The starting design was a 74-residue minibinder against FAD-dependent thymidylate synthase from Clostridia. Every structure and effect described here was predicted, and none rests on a binding measurement.

Target sequence: MRVTLIDRTPVDVLFKAAAMPYQSRPTEGLVKRVWESGHRSIARHGMASFLVEGVSQSLLKQLSRHPHVNLTVKSARYCSFEDTECVVPPSLKWQDRLEYADDYNTIMIIYEKWNRREGYTEPERREMAKLMLPLGSTTSLVISGNFQALYEFLQLRLCKRAEWEIRKMAGQMAEVLKDQVPVIFENLGCKGDELSYCPETHGACGKHPKKPA

Starting binder: MSRRFREANENYITEEEYRRALRVLRRLGESGIVKEPEDDPDVARLMQMLRRAFRGRPIDRAEFLRILERLERL

The two are predicted to dock like this:
């Protein structure tokens, strides 16, 4: 998995936006106070875009459930997935890694067969082959959003109950944003980190106490 | 699958030899004799050679057999 920042809005945009209602000096301190007070819509004036590589098709399905982030993905309709590797889950024991990868490559021989099937047009071959593509096959995408949308997305996916792959991607994105836009992201964590208690009733990781009565 | 494995020579192993090596790695991990591949340099090296062999790339067959035979005795 590789997560690379493409670009982000300069933080001065947020400083100017936060100062506008009062005609005050545009400062980082003002943005921080506005954000911490719960007036988080100010962060919608900033955006960031990330290149994400070496992630599974399964991850894309989870990302599509987030309506406030924008996704552009490598298309199985227009691109060949021949020569792609499989994402390896952390539960896979070391002694099974090679056999798992080899079985993936065996499945990809079937993908290649239908991706090259004579007697069909190229669009028809892509259509048939993509249905043979396992969820573990690697792909790439661009993910973008405004700073508030990214904060909310990352806060949800940093929880230990999120699947390992989307949580790992969220962790790498959060690390970059904490470095680049600390005024918004320096305290980003799971819901338990923000609330000082875990809002979940089951499957809690134990990092935070249960919700007070 | 058969296109990636050839008759044995100094640079290639058979599919049977490849599968034999996979069974040894599974046994060593399941039994706990090897907890991580980094704990035994021969396990790490064998895994590297198996990746190359599966891709149809040449490997040192004498080294492969020496390593495999040692790991079978663990």

The binder sat against a target helix, gathering Val34, Pro37, Val43 and Met47 around the target's Trp94, which also hydrogen-bonded to the backbone of Val34 and Lys35. Binder residues Leu22, Met47, Leu50 and Arg51 covered the target's Leu98. At the edges, Arg26 formed a salt bridge with target Asp96, Tyr18 hydrogen-bonded to Asp102, and Phe54 lay against Asp102 and Asn105.

Throughout, residues numbered up to 74 are the binder's and higher numbers are the target's. Each variant was made from the template, the best design at that point.

## Variant 1

Arginine 26 to asparagine, valine 34 to leucine and phenylalanine 54 to arginine changed residues touching Asp96, Trp94, and Asp102 and Asn105, respectively. With these in place, predicted binding fell. No reliable pose emerged, though the larger leucine may have crowded Trp94.

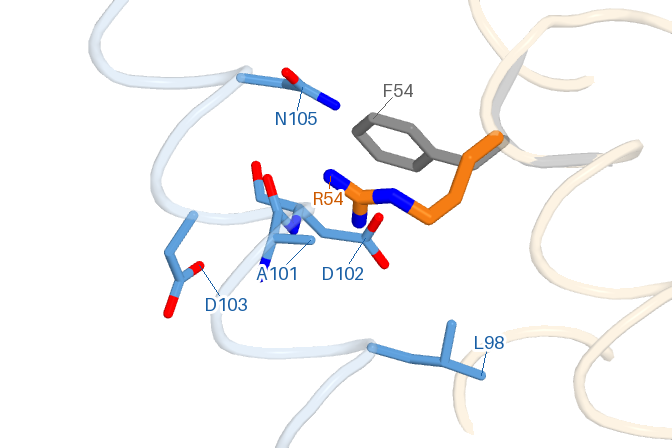
Phenylalanine 54 to arginine, overlaid on the template's pose near Asp102 and Asn105, with the old side chain gray, the new orange and target residues blue. Here and below, any dashes link polar atoms that lie close in one sampled model; the text goes by what most predictions agree on, which may be fewer bonds.

## Variant 2

Leucine 28 to alanine and proline 37 to alanine trimmed residues that grazed and pressed against Trp94, respectively, while arginine 55 to methionine changed one without a steady partner. The computed verdict was an impaired binder. Its placement was uncertain, perhaps because Trp94 had lost some nonpolar cover.

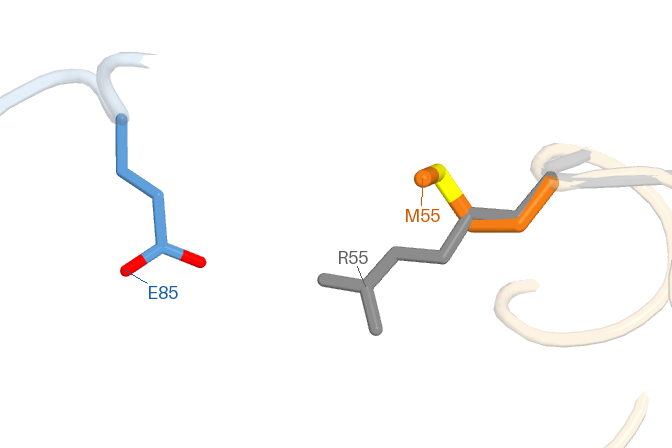
Arginine 55 to methionine near Glu85, overlaid on the template's pose.

## Variant 3

Arginine 26 to tyrosine, phenylalanine 54 to asparagine and arginine 55 to lysine replaced the Asp96 partner, the ring on Asp102 and Asn105, and a free side chain. They produced essentially unaltered predicted binding. Tyr26 rested on Asp96, while Asn54 and Lys55 only brushed the target. New salt bridges from Arg3, Arg4 and Glu30 may have offset the losses, which included Tyr18's hydrogen bond.

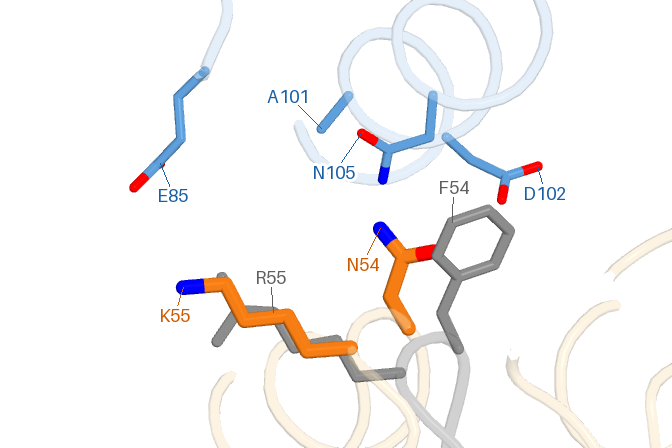
Phenylalanine 54 to asparagine and arginine 55 to lysine, with Glu85, Asp102 and Asn105.

## Variant 4

Arginine 26 to tyrosine again removed the charge facing Asp96, now alongside glutamate 36 to valine at the fringe of Trp94. Relative to the template, the modelled interaction was weaker, with no dependable pose. Since variant 3 had tolerated Tyr26, suspicion fell on the loop valine, although it was never tested alone.

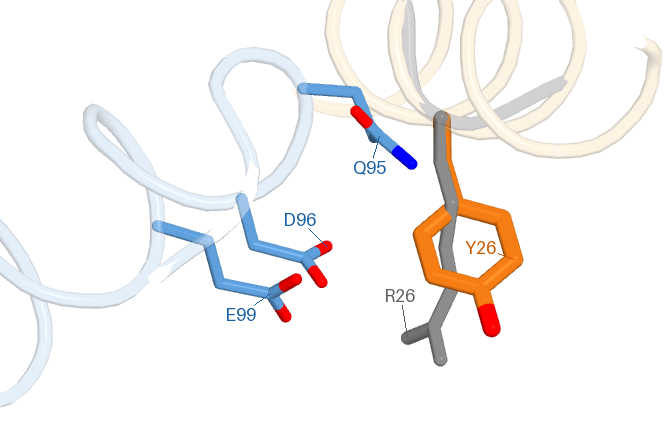
Arginine 26 to tyrosine near Asp96, overlaid on the template's pose.

## Variant 5

Arginine 26 to asparagine and phenylalanine 54 to arginine revisited the contacts with Asp96, Asp102 and Asn105. With both in place, predicted binding stayed about level. Asn26 hydrogen-bonded to Asp96, and Arg54 reached Ala101's backbone and paired with Asp102, while Arg51 left Leu98. Variant 1 differed only by Leu34, which implicated that leucine in the earlier decline.

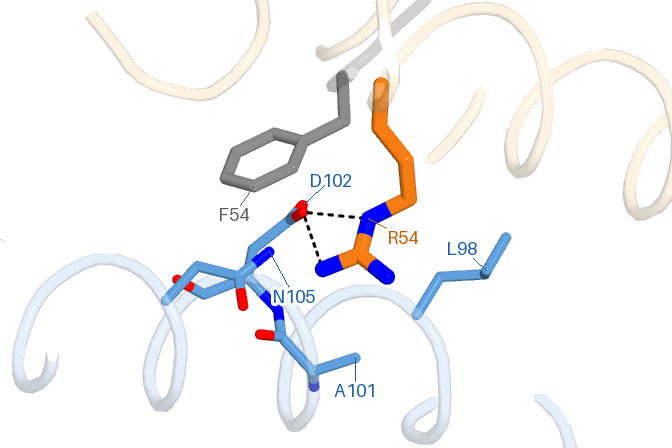
Phenylalanine 54 to arginine, with Ala101, Asp102 and Asn105.

## Variant 6

Leucine 28 to tyrosine and glutamate 30 to glutamine altered light contacts with Trp94 and Gln95, and proline 37 to lysine replaced a ring resting on Trp94. The verdict was a predicted impairment, without a settled pose. Both variants lacking Pro37 had declined, suggesting that its rigidity or packing mattered.

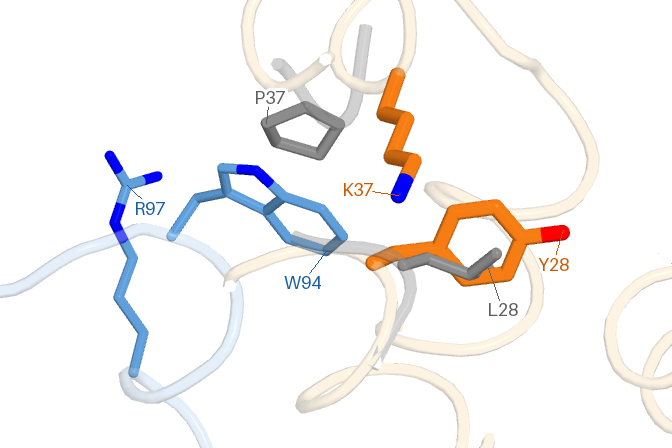
Proline 37 to lysine and leucine 28 to tyrosine near Trp94 and Arg97, overlaid on the template's pose.

## Variant 7

Leucine 25 to tryptophan enlarged a residue skimming Trp94, Gln95 and Leu98, and methionine 47 to glutamate charged one packed against Trp94 and Leu98. The pair produced weaker computed binding and no trustworthy placement. Burying a carboxylate among nonpolar groups is costly, and the added bulk may also have interfered.

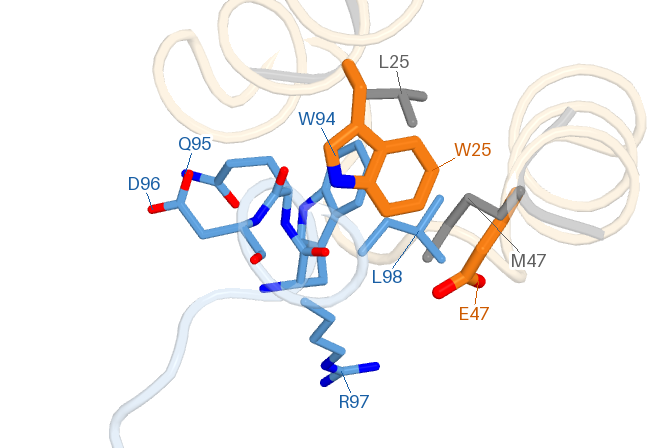
Leucine 25 to tryptophan and methionine 47 to glutamate near Trp94 and Leu98, overlaid on the template's pose.

## Variant 8

Leucine 22 to phenylalanine, arginine 26 to glutamine and glycine 29 to aspartate changed a Leu98 contact, the Asp96 bridge and a position just touching Trp94 and Gln95. Compared with the template, they made the predicted interaction weaker. The pose was unresolved, leaving crowding or repulsion between Asp29 and Asp96 as possible causes.

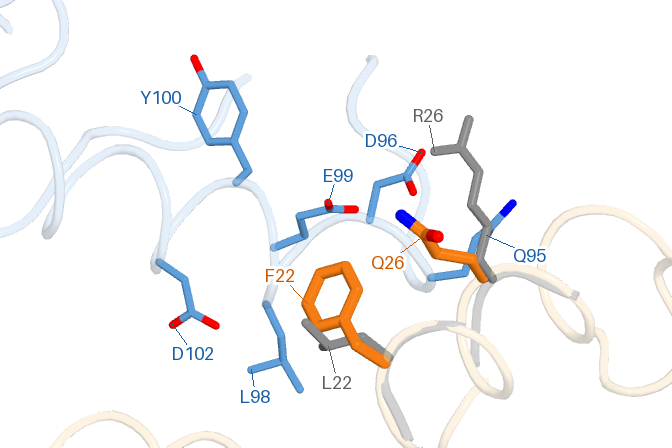
Leucine 22 to phenylalanine and arginine 26 to glutamine near Asp96 and Leu98, overlaid on the template's pose.

## Variant 9

Serine 2 to arginine changed an unengaged residue, arginine 4 to asparagine one grazing Asn105 and Ile109, and phenylalanine 54 to arginine the ring on Asp102 and Asn105. With these in place, predicted binding rose, and the variant became the template. Arg54 lay on Ala101 and bridged to Asp102, while Arg2 and Asn4 found no lasting partner. Arginine plausibly suited this acidic patch, but variant 5 had made the same bridge without a net gain.

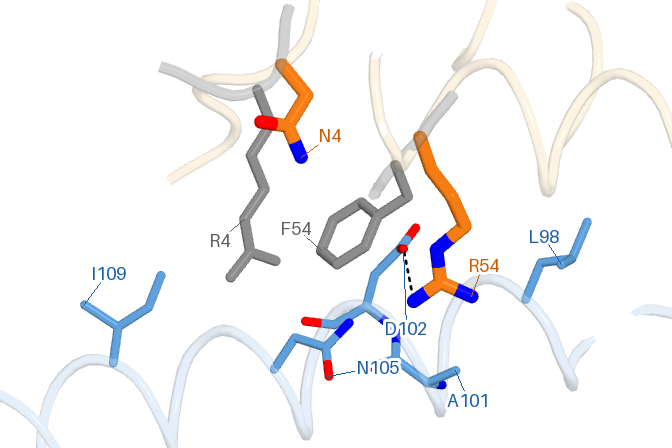
Phenylalanine 54 to arginine and arginine 4 to asparagine, with Ala101, Asp102 and Ile109.

## Variant 10

Glutamate 15 to histidine replaced an acid with no steady contact, and tyrosine 18 to phenylalanine replaced a hydrogen-bond partner of Asp102. The computed verdict was an improved binder, and both mutations were kept. His15 hydrogen-bonded to Asp102, both rings packed against it, and Arg19 bridged to Glu99, Asp102 and Asp103. Val34's backbone bond and Arg54's bridge were lost. Removing a negative charge probably eased the first helix's approach to these acids.

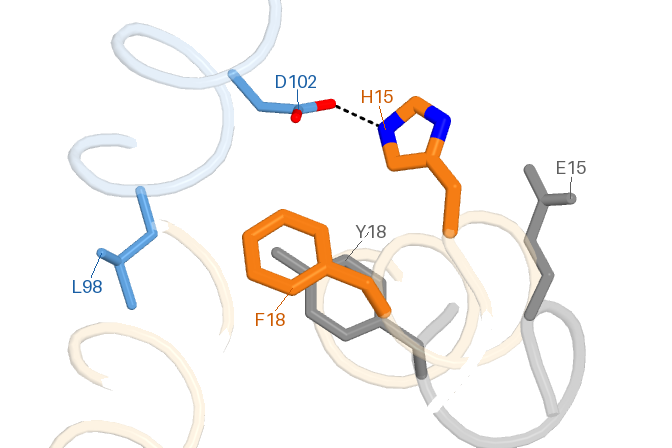
Tyrosine 18 to phenylalanine and glutamate 15 to histidine, with Leu98 and Asp102.

## Variant 11

Phenylalanine 5 to serine shrank a residue brushing Asp102, and leucine 22 to tryptophan enlarged one seated on Leu98 and Glu99. The result was far weaker predicted binding, with no credible pose. Together with variant 8, this suggested that position 22 had little room for an aromatic ring.

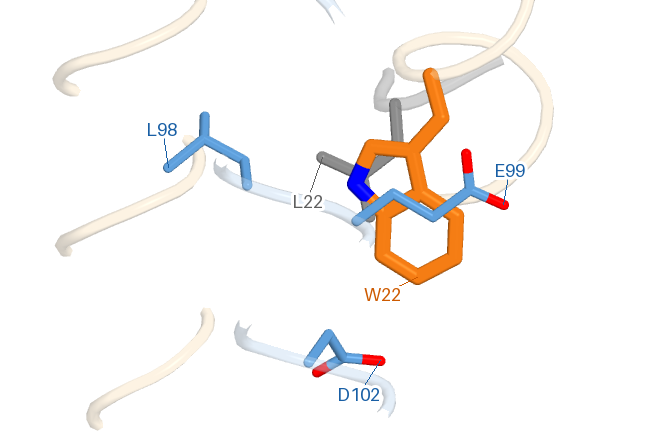
Leucine 22 to tryptophan, with Leu98, Glu99 and Asp102.

## Variant 12

Arginine 26 to lysine changed a residue now only skimming Gln95, Asp96 and Glu99. Glutamate 30 to aspartate shortened an acid near Asp96, and lysine 35 to proline altered a residue whose backbone bonded to Trp94. Against the template, the modelled interaction was neither clearly stronger nor weaker. Lys26 bridged to Asp96, Arg55 to Glu85, and Asp30 bonded to Gln95 while remaining near Asp96's like charge. Pro35 preserved the backbone bond, which evidently did not require lysine.

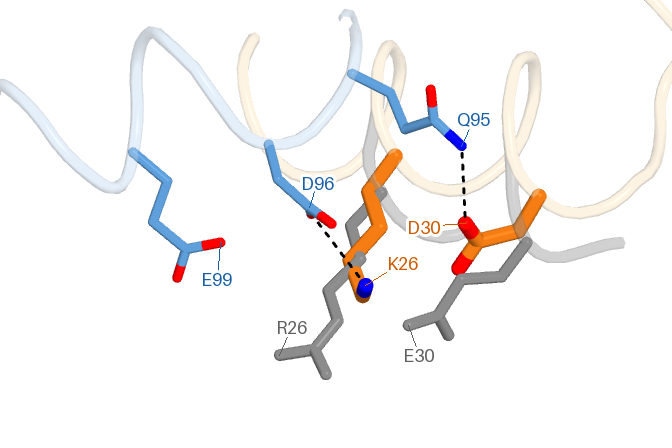
Arginine 26 to lysine and glutamate 30 to aspartate, with Gln95, Asp96 and Glu99.

## Variant 13

Asparagine 4 to arginine changed a free residue, and arginine 26 to lysine the same glancing contact as before. With both in place, predicted binding held roughly level. Lys26 stayed marginal, Arg4 lay on Ile109 and paired with Glu112, and Arg2 bonded to Asn105 and the backbone of Glu82 and Thr84. The contacts did not explain the lack of gain.

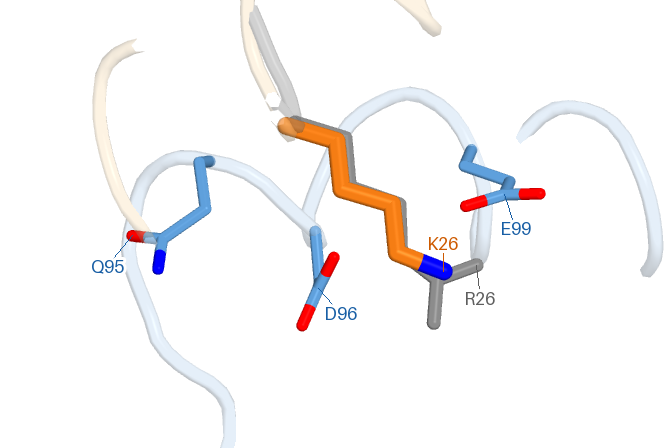
Arginine 26 to lysine, with Gln95, Asp96 and Glu99.

## Variant 14

Phenylalanine 5 to histidine, arginine 26 to histidine and glycine 29 to tyrosine altered light contacts around Asp102, Asp96 and Trp94, respectively. The predicted verdict was a severely impaired binder that could not be placed reliably. As in variant 8, a side chain at position 29 may have obstructed close approach, though both steep declines also involved losing Phe5.

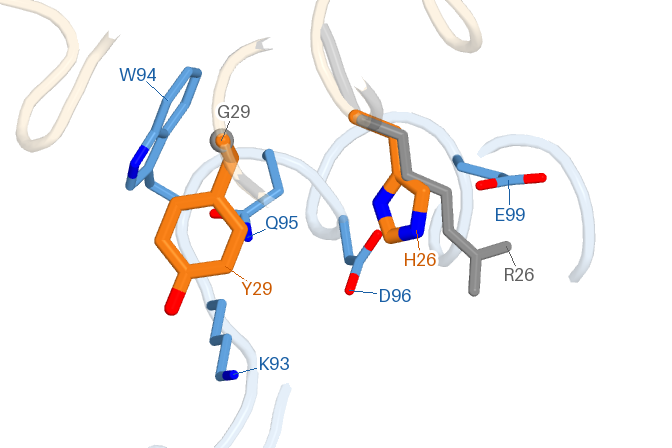
Glycine 29 to tyrosine and arginine 26 to histidine near Trp94, Gln95 and Asp96, overlaid on the template's pose.

## Variant 15

Arginine 2 to tyrosine replaced a residue grazing Thr106 and Ile109, and histidine 15 to lysine one bonded to Asp102. These produced weaker computed binding. Tyr2 settled on Asn105 and Ile109, but Lys15 held no contact and Arg19 lost its bridges. Positive charge alone seemed a poor substitute for histidine's fit.

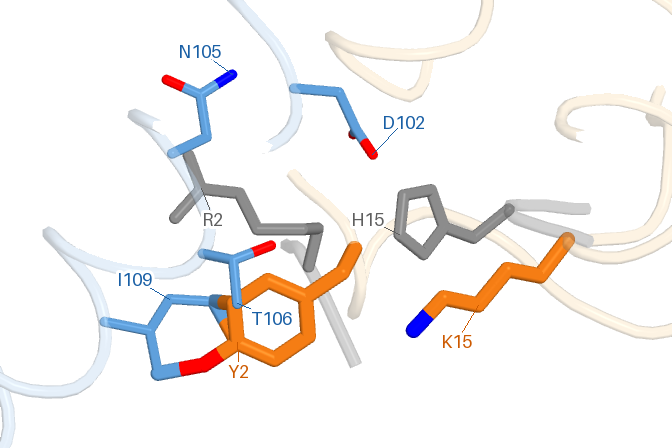
Arginine 2 to tyrosine and histidine 15 to lysine, with Asp102, Asn105 and Ile109.

## Variant 16

Methionine 1 to glycine removed an unengaged side chain, and arginine 51 to glutamate reversed a charge at the edge of Leu98. Relative to the template, the predicted interaction was stronger, and both were carried forward. Neither new residue made much contact, but Arg2 bonded to Asn105 and the backbone of Glu82 and Thr84. Glu30 no longer sat close to Asp96, and Arg19 released Glu99 and Asp103. A more flexible terminus may have helped Arg2 settle.

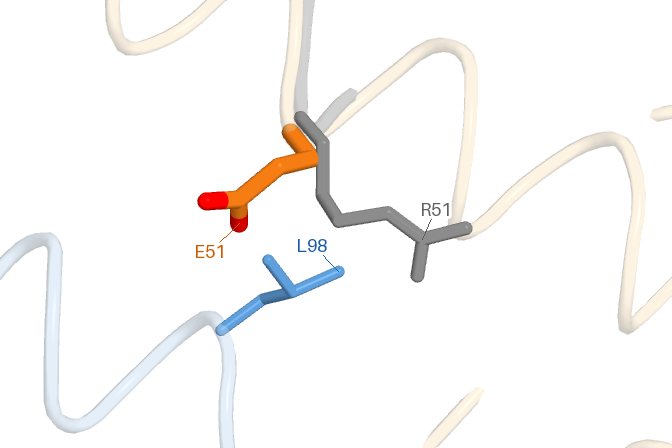
Arginine 51 to glutamate, with Leu98.

## Variant 17

Arginine 2 to serine replaced that newly bonded residue, which also lay along Asn105, Met108 and Ile109, and phenylalanine 18 to tyrosine restored a hydroxyl beside Asp102. The modelled verdict was a poorer binder. Ser2 disengaged, and although Tyr18 and Arg54 bonded to Asp102, His15 lost its hold there. Either the missing arginine or competition for Asp102 could have been responsible.

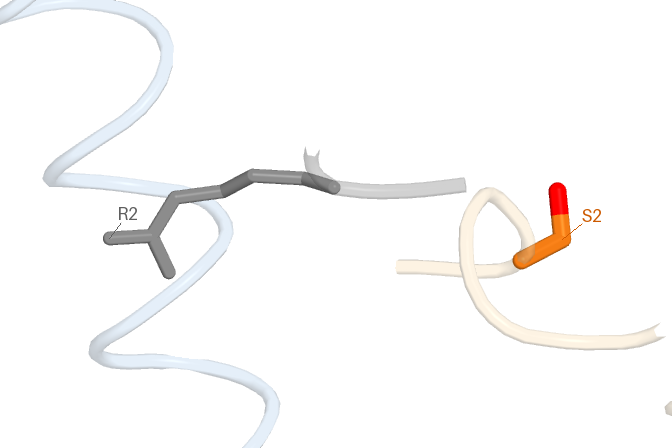
Arginine 2 to serine, with the template overlaid on the new pose and no target residue near enough to draw.

## Variant 18

Arginine 3 to tyrosine and glutamate 30 to aspartate changed faint contacts with Ile109 and Gln95, and asparagine 4 to arginine changed a free residue. The verdict was a predicted improvement, and all three were kept. Tyr3's backbone bonded to Asn105, as did Arg2's side chain in place of its backbone. Arg4 engaged Ile109 and Glu112, and Asp30 bonded to Gln95. Asp30 and Arg4 had appeared in level variants, so Tyr3 or the combination may have made the difference.

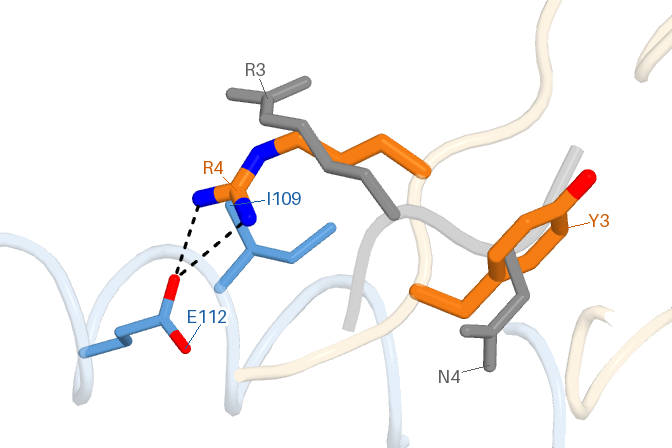
Arginine 3 to tyrosine and asparagine 4 to arginine, with Ile109 and Glu112.

## What the predictions favored

Variant 18 was the best overall, with a confidently modelled interface and far better predicted binding than the start.

Final binder: GRYRFREANENYITHEEFRRALRVLRRLGDSGIVKEPEDDPDVARLMQMLERARRGRPIDRAEFLRILERLERL

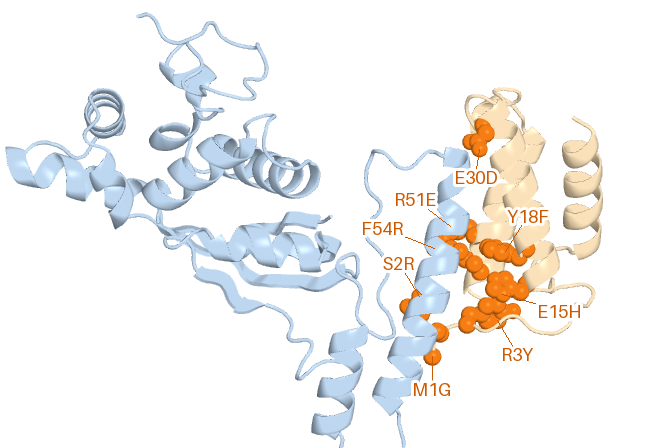
The final complex, with the target pale blue, the binder pale orange and side chains differing from the start as orange spheres.

The predictions favored a snug nonpolar core, with Val34, Pro37, Val43 and Met47 around the target's Trp94, and Leu22, Met47 and Leu50 over Leu98. Asp102 was best served by histidine at 15 with phenylalanine at 18. Around the rim, arginines at 2 and 4 reached the Glu82 to Thr84 backbone, Ile109 and Glu112, those at 54 and 55 paired with Glu85, and acids at 30 and 51 met Gln95 and Arg97. Position 26 tolerated several side chains.

Mutations always came in groups, so the cautions are inferences. The predictions disfavored extra bulk at 22, 25, 29 or 34, a negative charge at 47, and the loss of Pro37, His15 or Arg2.